Side-chain swaps in a minibinder for a glycoside hydrolase

The starting design is a 64-residue helical minibinder, and its target is a glycoside hydrolase family protein from Gammaproteobacteria. All structures and effects described here come from computational prediction, so real binding may differ.

Target sequence: MANRKKLKQLIALHEGLKLTPYRCPSNKLTIGYGRNLEDNGILKSEADLMMANDIDAAEHELAANVPCYQSLCQVRKAVLIDMSYNMGWPTLSKFKRFFAALNDENYSEAAAEMLDSRWADQVKIRAVRLALMMDTGQWPEDL

Starting binder: MSFENISLKDFMIYILKKYEESDGDDEQEEILESFAKIAMSIRRGSGEEAFSKFAQKVIKKLNQ

Computed backbone of the complex, before any changes:
Amino acid sequence: MANRKKLKQLIALHEGLKLTPYRCPSNKLTIGYGRNLEDNGILKSEADLMMANDIDAAEHELAANVPCYQSLCQVRKAVLIDMSYNMGWPTLSKFKRFFAALNDENYSEAAAEMLDSRWADQVKIRAVRLALMMDTGQWPEDL
Amino acid sequence: MSFENISLKDFMIYILKKYEESDGDDEQEEILESFAKIAMSIRRGSGEEAFSKFAQKVIKKLNQ
């Protein structure tokens, strides 16, 4: 393609940019620069980029709002990121006894509070895996 | 042997292994998660000995 930058500008001009889903004139679920989600979906590379961006956003929010975040080991940081990625920071921030336990470096109690939650009832084995990681500070052996 | 003292770590690893062996079966996921929650509640409320006895009973049951 002779000038990809100008072509991108031209397509953006014609299609516009919508960052939330909408229905095109043909009644197809559409997003972005006219991407027909119903017929085309997304590519794996696009999903990977979305996940990377969502992980970065979750970590940024945790670093800004959780005083002990930077002192946590890599595995326990990953637990918080996974939880925030799943439920969102506004919901996670309500786990008062969980964060009290984290601040006390009582990771066994933090794991217990994770399993004693409505979130755990909804995500089941995900909660068990994350609680084990919180308790031990170790990655699962199968990763 | 499964009737010796079992740690929380070993029990949770056992639960996760059983889930993987079920190939992610939805009914098994609910059963296994429930055992993990109950075990943690017993450990928190009644201590390590009570937890270990419960965990051993679960392992015996699931290995049948």

The binder lays its first two helices against a mostly helical surface near the target's C-terminus. Below, residues numbered above 100 are the target's and the rest are the binder's.

From helix 1, Met12, Leu16 and Tyr19 cover a hydrophobic strip formed by Ile125, Val128 and Leu132. From helix 2, Ala36 meets Val128, and Met40 rests on Ala111, Ala112 and Leu115. Charged residues surround them: Glu29 and Glu30 lie against Lys124, Glu33 and Lys37 near Asp121, Arg43 by Ser108, and Arg44 opposite Glu109, Glu113 and Asp116.

1. Arg44Asn is predicted to weaken binding greatly. On helix 2, arginine forms salt bridges with the acidic cluster of Glu109, Glu113 and Asp116. The short, neutral asparagine manages only a hydrogen bond to Glu109, which suggests that charge and reach matter here. The starting design stays.

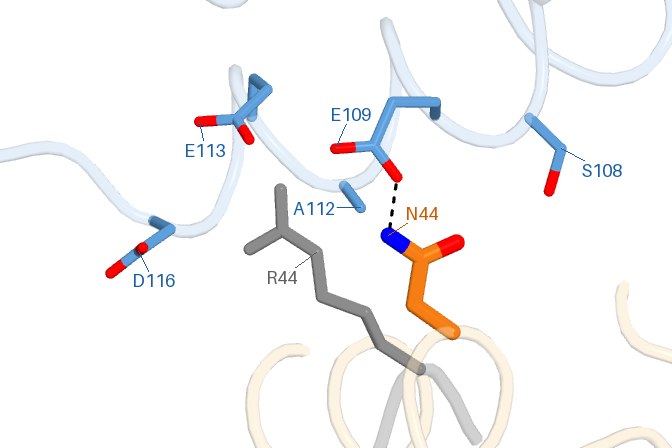
Arg44Asn, with the old side chain in gray, the new one in orange, and target residues including Glu109, Glu113 and Asp116 in blue. Each close-up shows one of several predicted models, with close polar atoms joined by dashes; the text goes by what most predictions agree on, which may be fewer bonds.

2. Lys37Ile is expected to reduce affinity sharply and is dropped. This helix 2 lysine pairs with Asp121 and hydrogen-bonds to the Leu115 backbone. An isoleucine side chain can do neither, though the variant cannot be placed reliably, so its contacts are unknown.

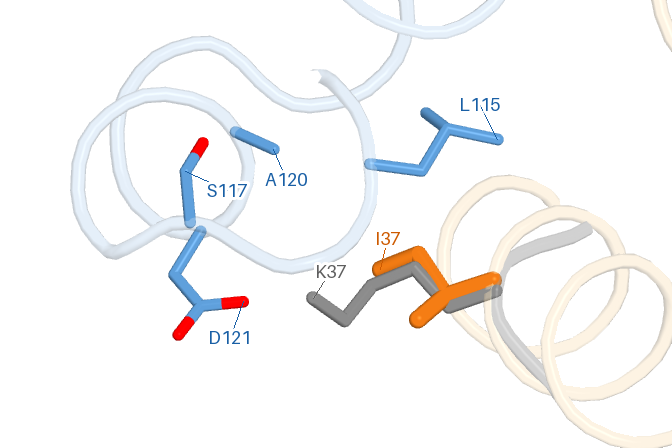
Lys37Ile laid onto the earlier design's pose, near the target's Leu115 and Asp121.

3. Met12Phe + Ile59Val is predicted to bind better and becomes the best design so far. Met12 touched only Leu132, whereas the phenylalanine ring also reaches Leu115 and Val128, plausibly burying more hydrophobic surface. Leu8 now meets Asp135, and Arg43 gains a salt bridge to it. Position 59, on helix 3, has no lasting target contact before or after, so Phe12 is the likelier contributor, although neither swap is tested alone.

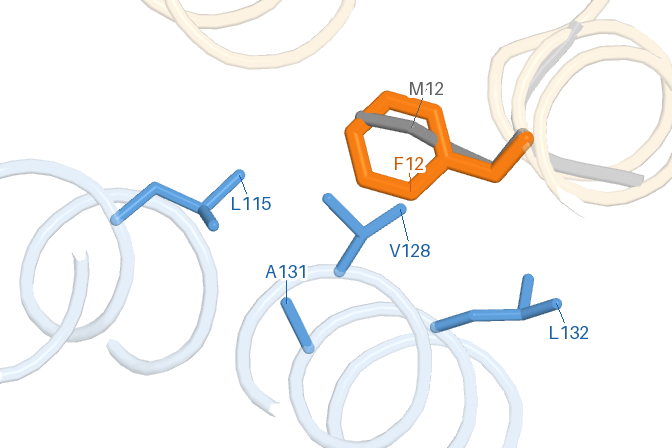
Met12Phe with the target's Leu115, Val128, Ala131 and Leu132.

4. With Arg44His, the modelled interaction gets weaker. Histidine is shorter and mostly uncharged, and a hydrogen bond to Glu109 replaces the salt bridges and a contact with Ala112. Arginine stays.

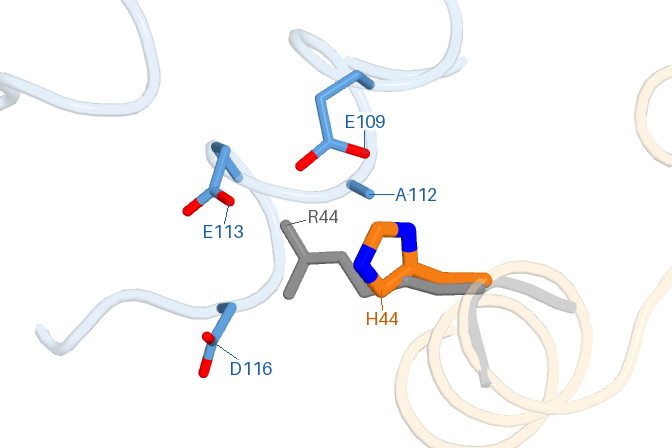
Arg44His facing the target's Glu109, Ala112, Glu113 and Asp116.

5. Leu8Arg + Glu33Asp underperforms badly in silico, and neither swap is kept. On helix 1, Arg8 only grazes Asp135, where leucine sat snugly. On helix 2, Asp33 keeps a negative charge near Asp121 but gives up glutamate's packing against Lys124 and Val128. Phe12 also loses Leu115 and Val128. Either swap could be responsible.

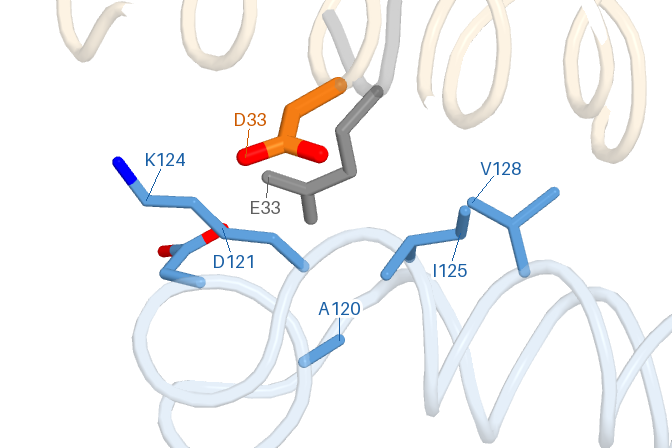
Glu33Asp near the target's Asp121, Lys124 and Val128.

6. Phe35Tyr is expected to enhance affinity and joins Phe12 and Val59 in the best design so far. Neither ring makes a stable target contact from this helix 2 position. Leu16 picks up Ile125, hinting at an indirect adjustment, but the contacts do not explain why the added hydroxyl helps.

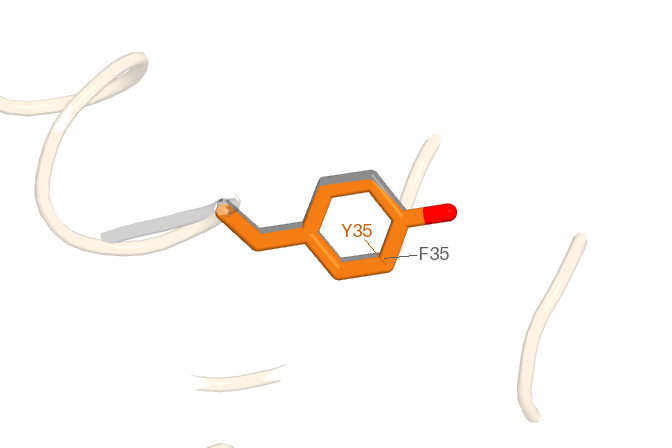
Phe35Tyr, with no target residue near enough to draw.

7. Ala36Val is predicted to bind much worse, so alanine stays. Valine keeps Val128 and adds Leu115, but its neighbours pay: Leu16 loses Ile125, Glu33 loses Val128 and Met40 loses Ala111. The branched side chain may act as a wedge where helix 2 needs to lie close.

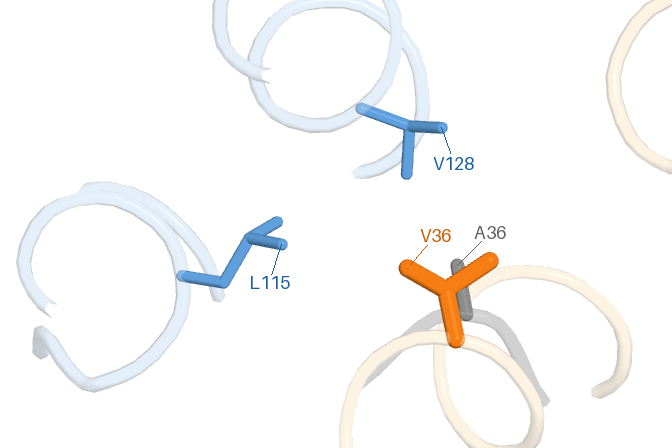
Ala36Val against the target's Leu115 and Val128.

8. Leu16Gln + Arg43Lys makes the modelled interaction far weaker and is discarded. Leu16 lay against Ile125, Val128 and Arg129, while Arg43 bonded to Ser108 and Asp135. Neither replacement holds on to the target. Polar glutamine probably suits the hydrophobic strip poorly, and lysine lacks arginine's broad hydrogen-bonding head, but their effects cannot be separated.

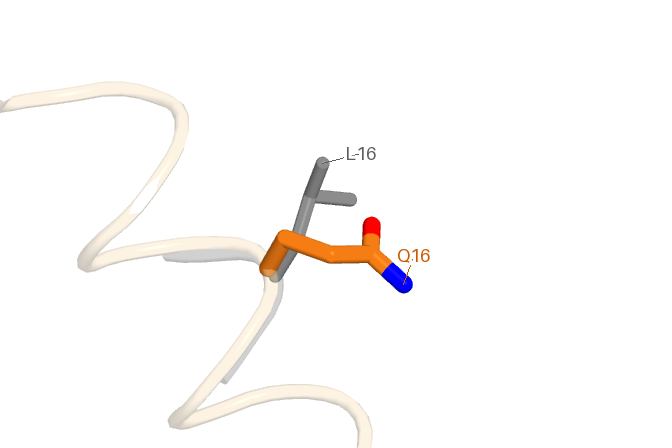
Leu16Gln, with the old binder laid onto the new pose and no target residue close enough to show.

9. Leu16Ala is expected to reduce affinity greatly. The methyl side chain retains none of leucine's contacts, and the binder adopts a different pose. Like the glutamine design, this suggests that a sizeable nonpolar residue helps seat helix 1. Leucine remains.

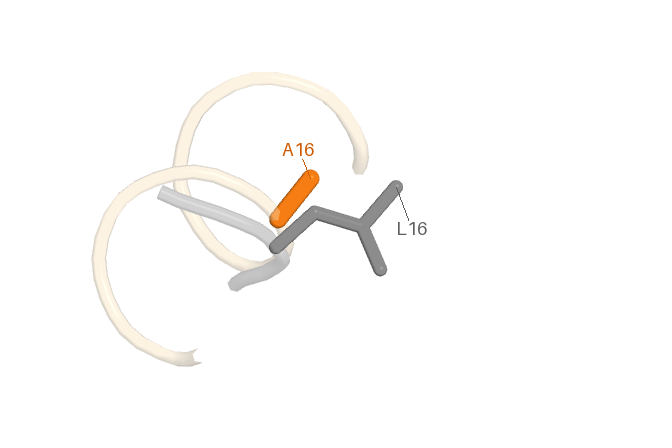
Leu16Ala, with the old binder overlaid on the new pose and no target residue within drawing range.

10. Phe12Leu heavily underperforms the best design so far in silico. Leucine touches Ala131 and Leu132 but misses Leu115 and Val128, as methionine did. Lys9 also loses its hydrogen bond to Gln138, and Arg43 its bridge to Asp135. Hydrophobicity alone seems insufficient to span this patch, and the ring is retained.

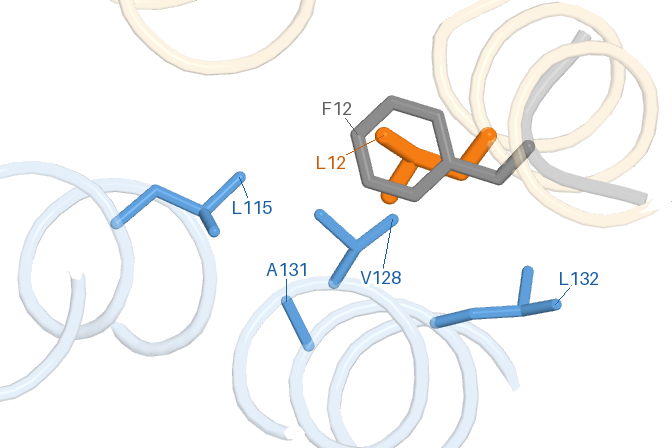
Phe12Leu among the target's Leu115, Val128, Ala131 and Leu132.

11. Leu8Ile + Arg44Met is predicted to weaken binding and is set aside. Methionine is long enough to lie against Glu109 and Ala112 but cannot form salt bridges. That fits a need for charge at position 44, although Ile8's looser contact with Asp135 may contribute.

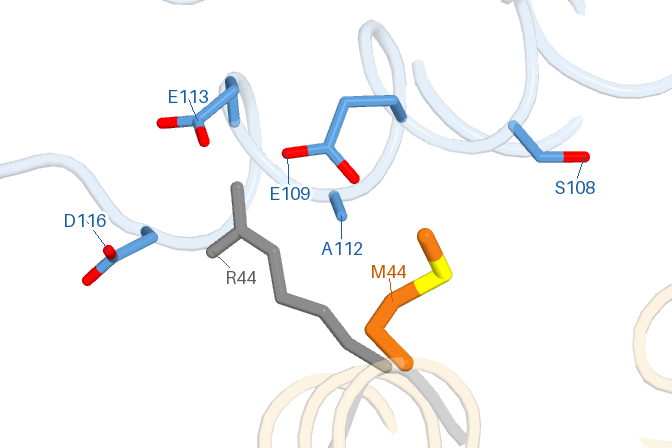
Arg44Met beside the target's Glu109, Ala112, Glu113 and Asp116.

12. With Tyr19Leu + Lys37Tyr, the design is predicted to bind far worse, and both swaps are dropped. Position 19 loses Ile125, and position 37 leaves Leu115 and Asp121 for Leu132 and Thr136. The whole binder has shifted, perhaps because each interface helix loses a foothold.

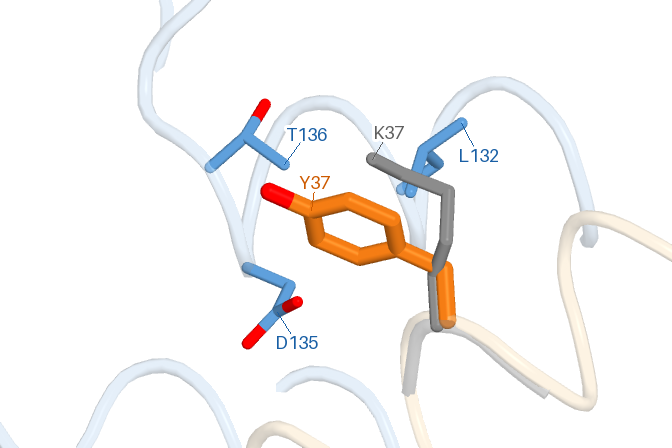
Lys37Tyr near the target's Leu132, Asp135 and Thr136, with the old binder laid onto the new pose.

13. Lys37Gln is expected to reduce affinity. Glutamine keeps the hydrogen bond to the Leu115 backbone and makes one to Asp121, but the salt bridge is gone and Leu16 slips off Ile125. Since position 37 keeps the same partners, the charge itself appears useful, and lysine stays.

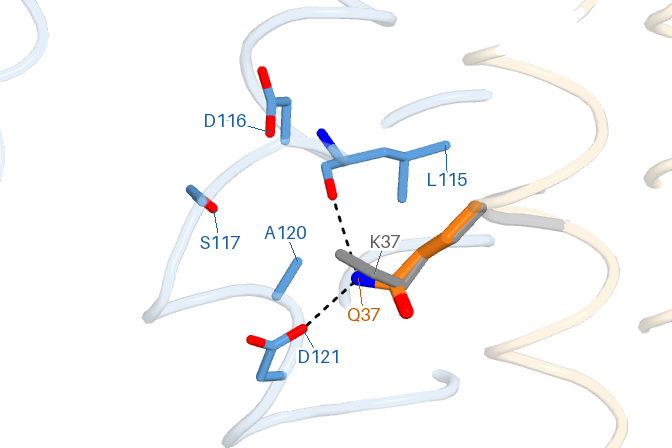
Lys37Gln with the target's Leu115, Asp116 and Asp121.

14. The modelled interaction gets much weaker with Glu30Lys + Arg43Gln, so neither is carried forward. On helix 2, Glu30 only brushed Lys124, while Lys30 lies against it, bringing like charges together. Gln43 loses Ser108 and Asp135, and neighbouring Arg44 loses its bridge to Asp116. Both swaps are plausible causes.

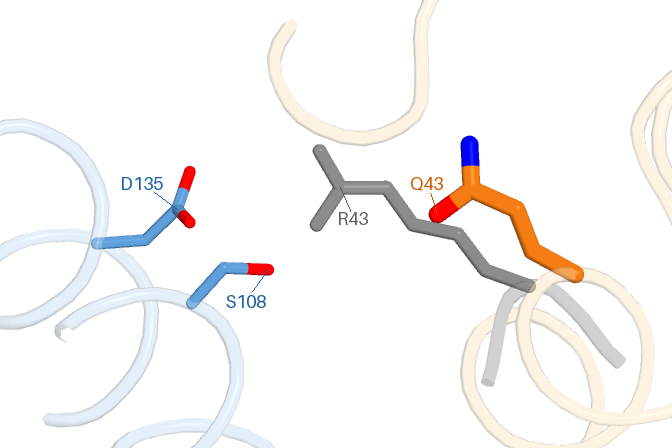
Arg43Gln from the paired swap, with the target's Ser108 and Asp135.

15. Arg43Gln alone is predicted to weaken binding severely and is rejected. The same links to Ser108 and Asp135 disappear, and again Arg44 parts from Asp116. Leu8 also leaves Asp135, and Lys37 the Leu115 backbone. This swap is thus enough for a large loss, perhaps because Arg43 steadies the contacts around it.

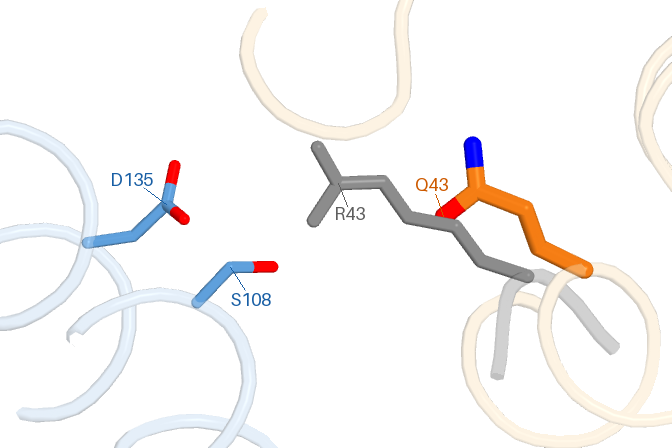
Arg43Gln on its own, with the target's Ser108 and Asp135.

16. Glu30Lys + Arg44Ala underperforms by a wide margin in silico and is not kept. Lys30, like the glutamate before it, only skims Lys124, while Ala44 abandons the acidic cluster and Ala112. Earlier designs point to the missing arginine, though a cost from Lys30 cannot be excluded.

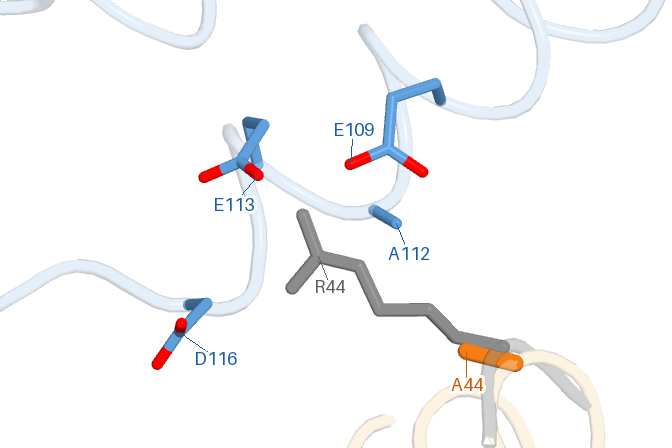
Arg44Ala opposite the target's Glu109, Ala112, Glu113 and Asp116.

17. Ile13Thr + Glu33Tyr is predicted to strengthen binding, and both swaps are kept. Glu33 held a negative charge near Asp121. Neutral tyrosine instead hydrogen-bonds to that side chain and to the backbone of Ala120 and Asp121, while nestling against both residues and Lys124. On helix 1, Thr13 settles against Glu141, which isoleucine hardly reached. Glu20 no longer sits near the like-charged Asp142, although Leu16 loses Ile125 and Val128. Less repulsion and new hydrogen bonds could explain the gain, but the credit belongs to the pair.

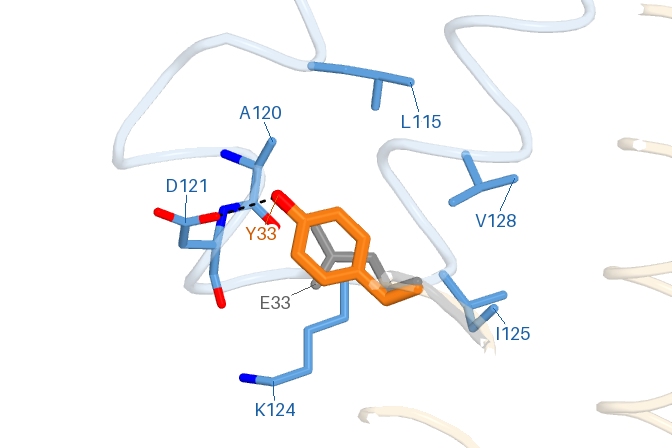
Glu33Tyr with the target's Ala120, Asp121, Lys124 and Val128.

The best design overall is design 17, which carries Met12Phe + Ile13Thr + Glu33Tyr + Phe35Tyr + Ile59Val and is predicted to bind far better than the starting design.

Final binder: MSFENISLKDFFTYILKKYEESDGDDEQEEILYSYAKIAMSIRRGSGEEAFSKFAQKVVKKLNQ

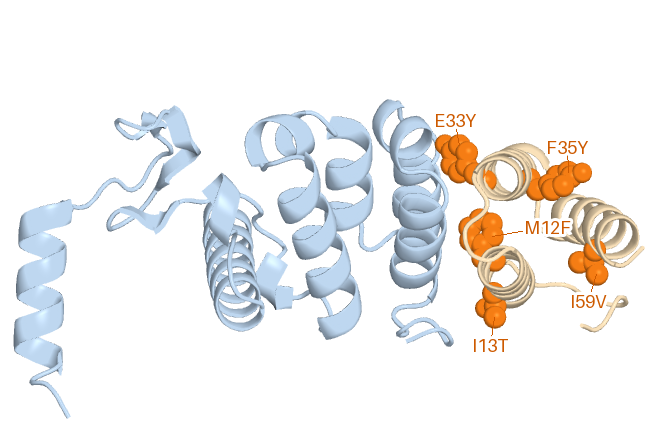
The final complex, with the target in pale blue, the binder in pale orange and the side chains that differ from the start as orange spheres.

So what does this target want from a binder? At the hydrophobic centre, the predictions favor side chains of matched size: an aromatic ring at position 12 spanning Leu115, Val128 and Leu132, a leucine at 16, and a small alanine at 36. Along helix 2 they favor long, positive side chains, with Lys37 at Asp121, Arg43 at Ser108 and Asp135, and Arg44 at the acidic cluster. Lys9, Glu29 and Met40 also line the interface but are never varied.

The predictions also favor Tyr33 together with Thr13, both neutral and polar beside acidic target residues, and Tyr35 for reasons the contacts leave open. They argue against removing the positive charge at 37, 43 or 44, trimming the nonpolar side chains at 12 or 16, and adding branched bulk at 36.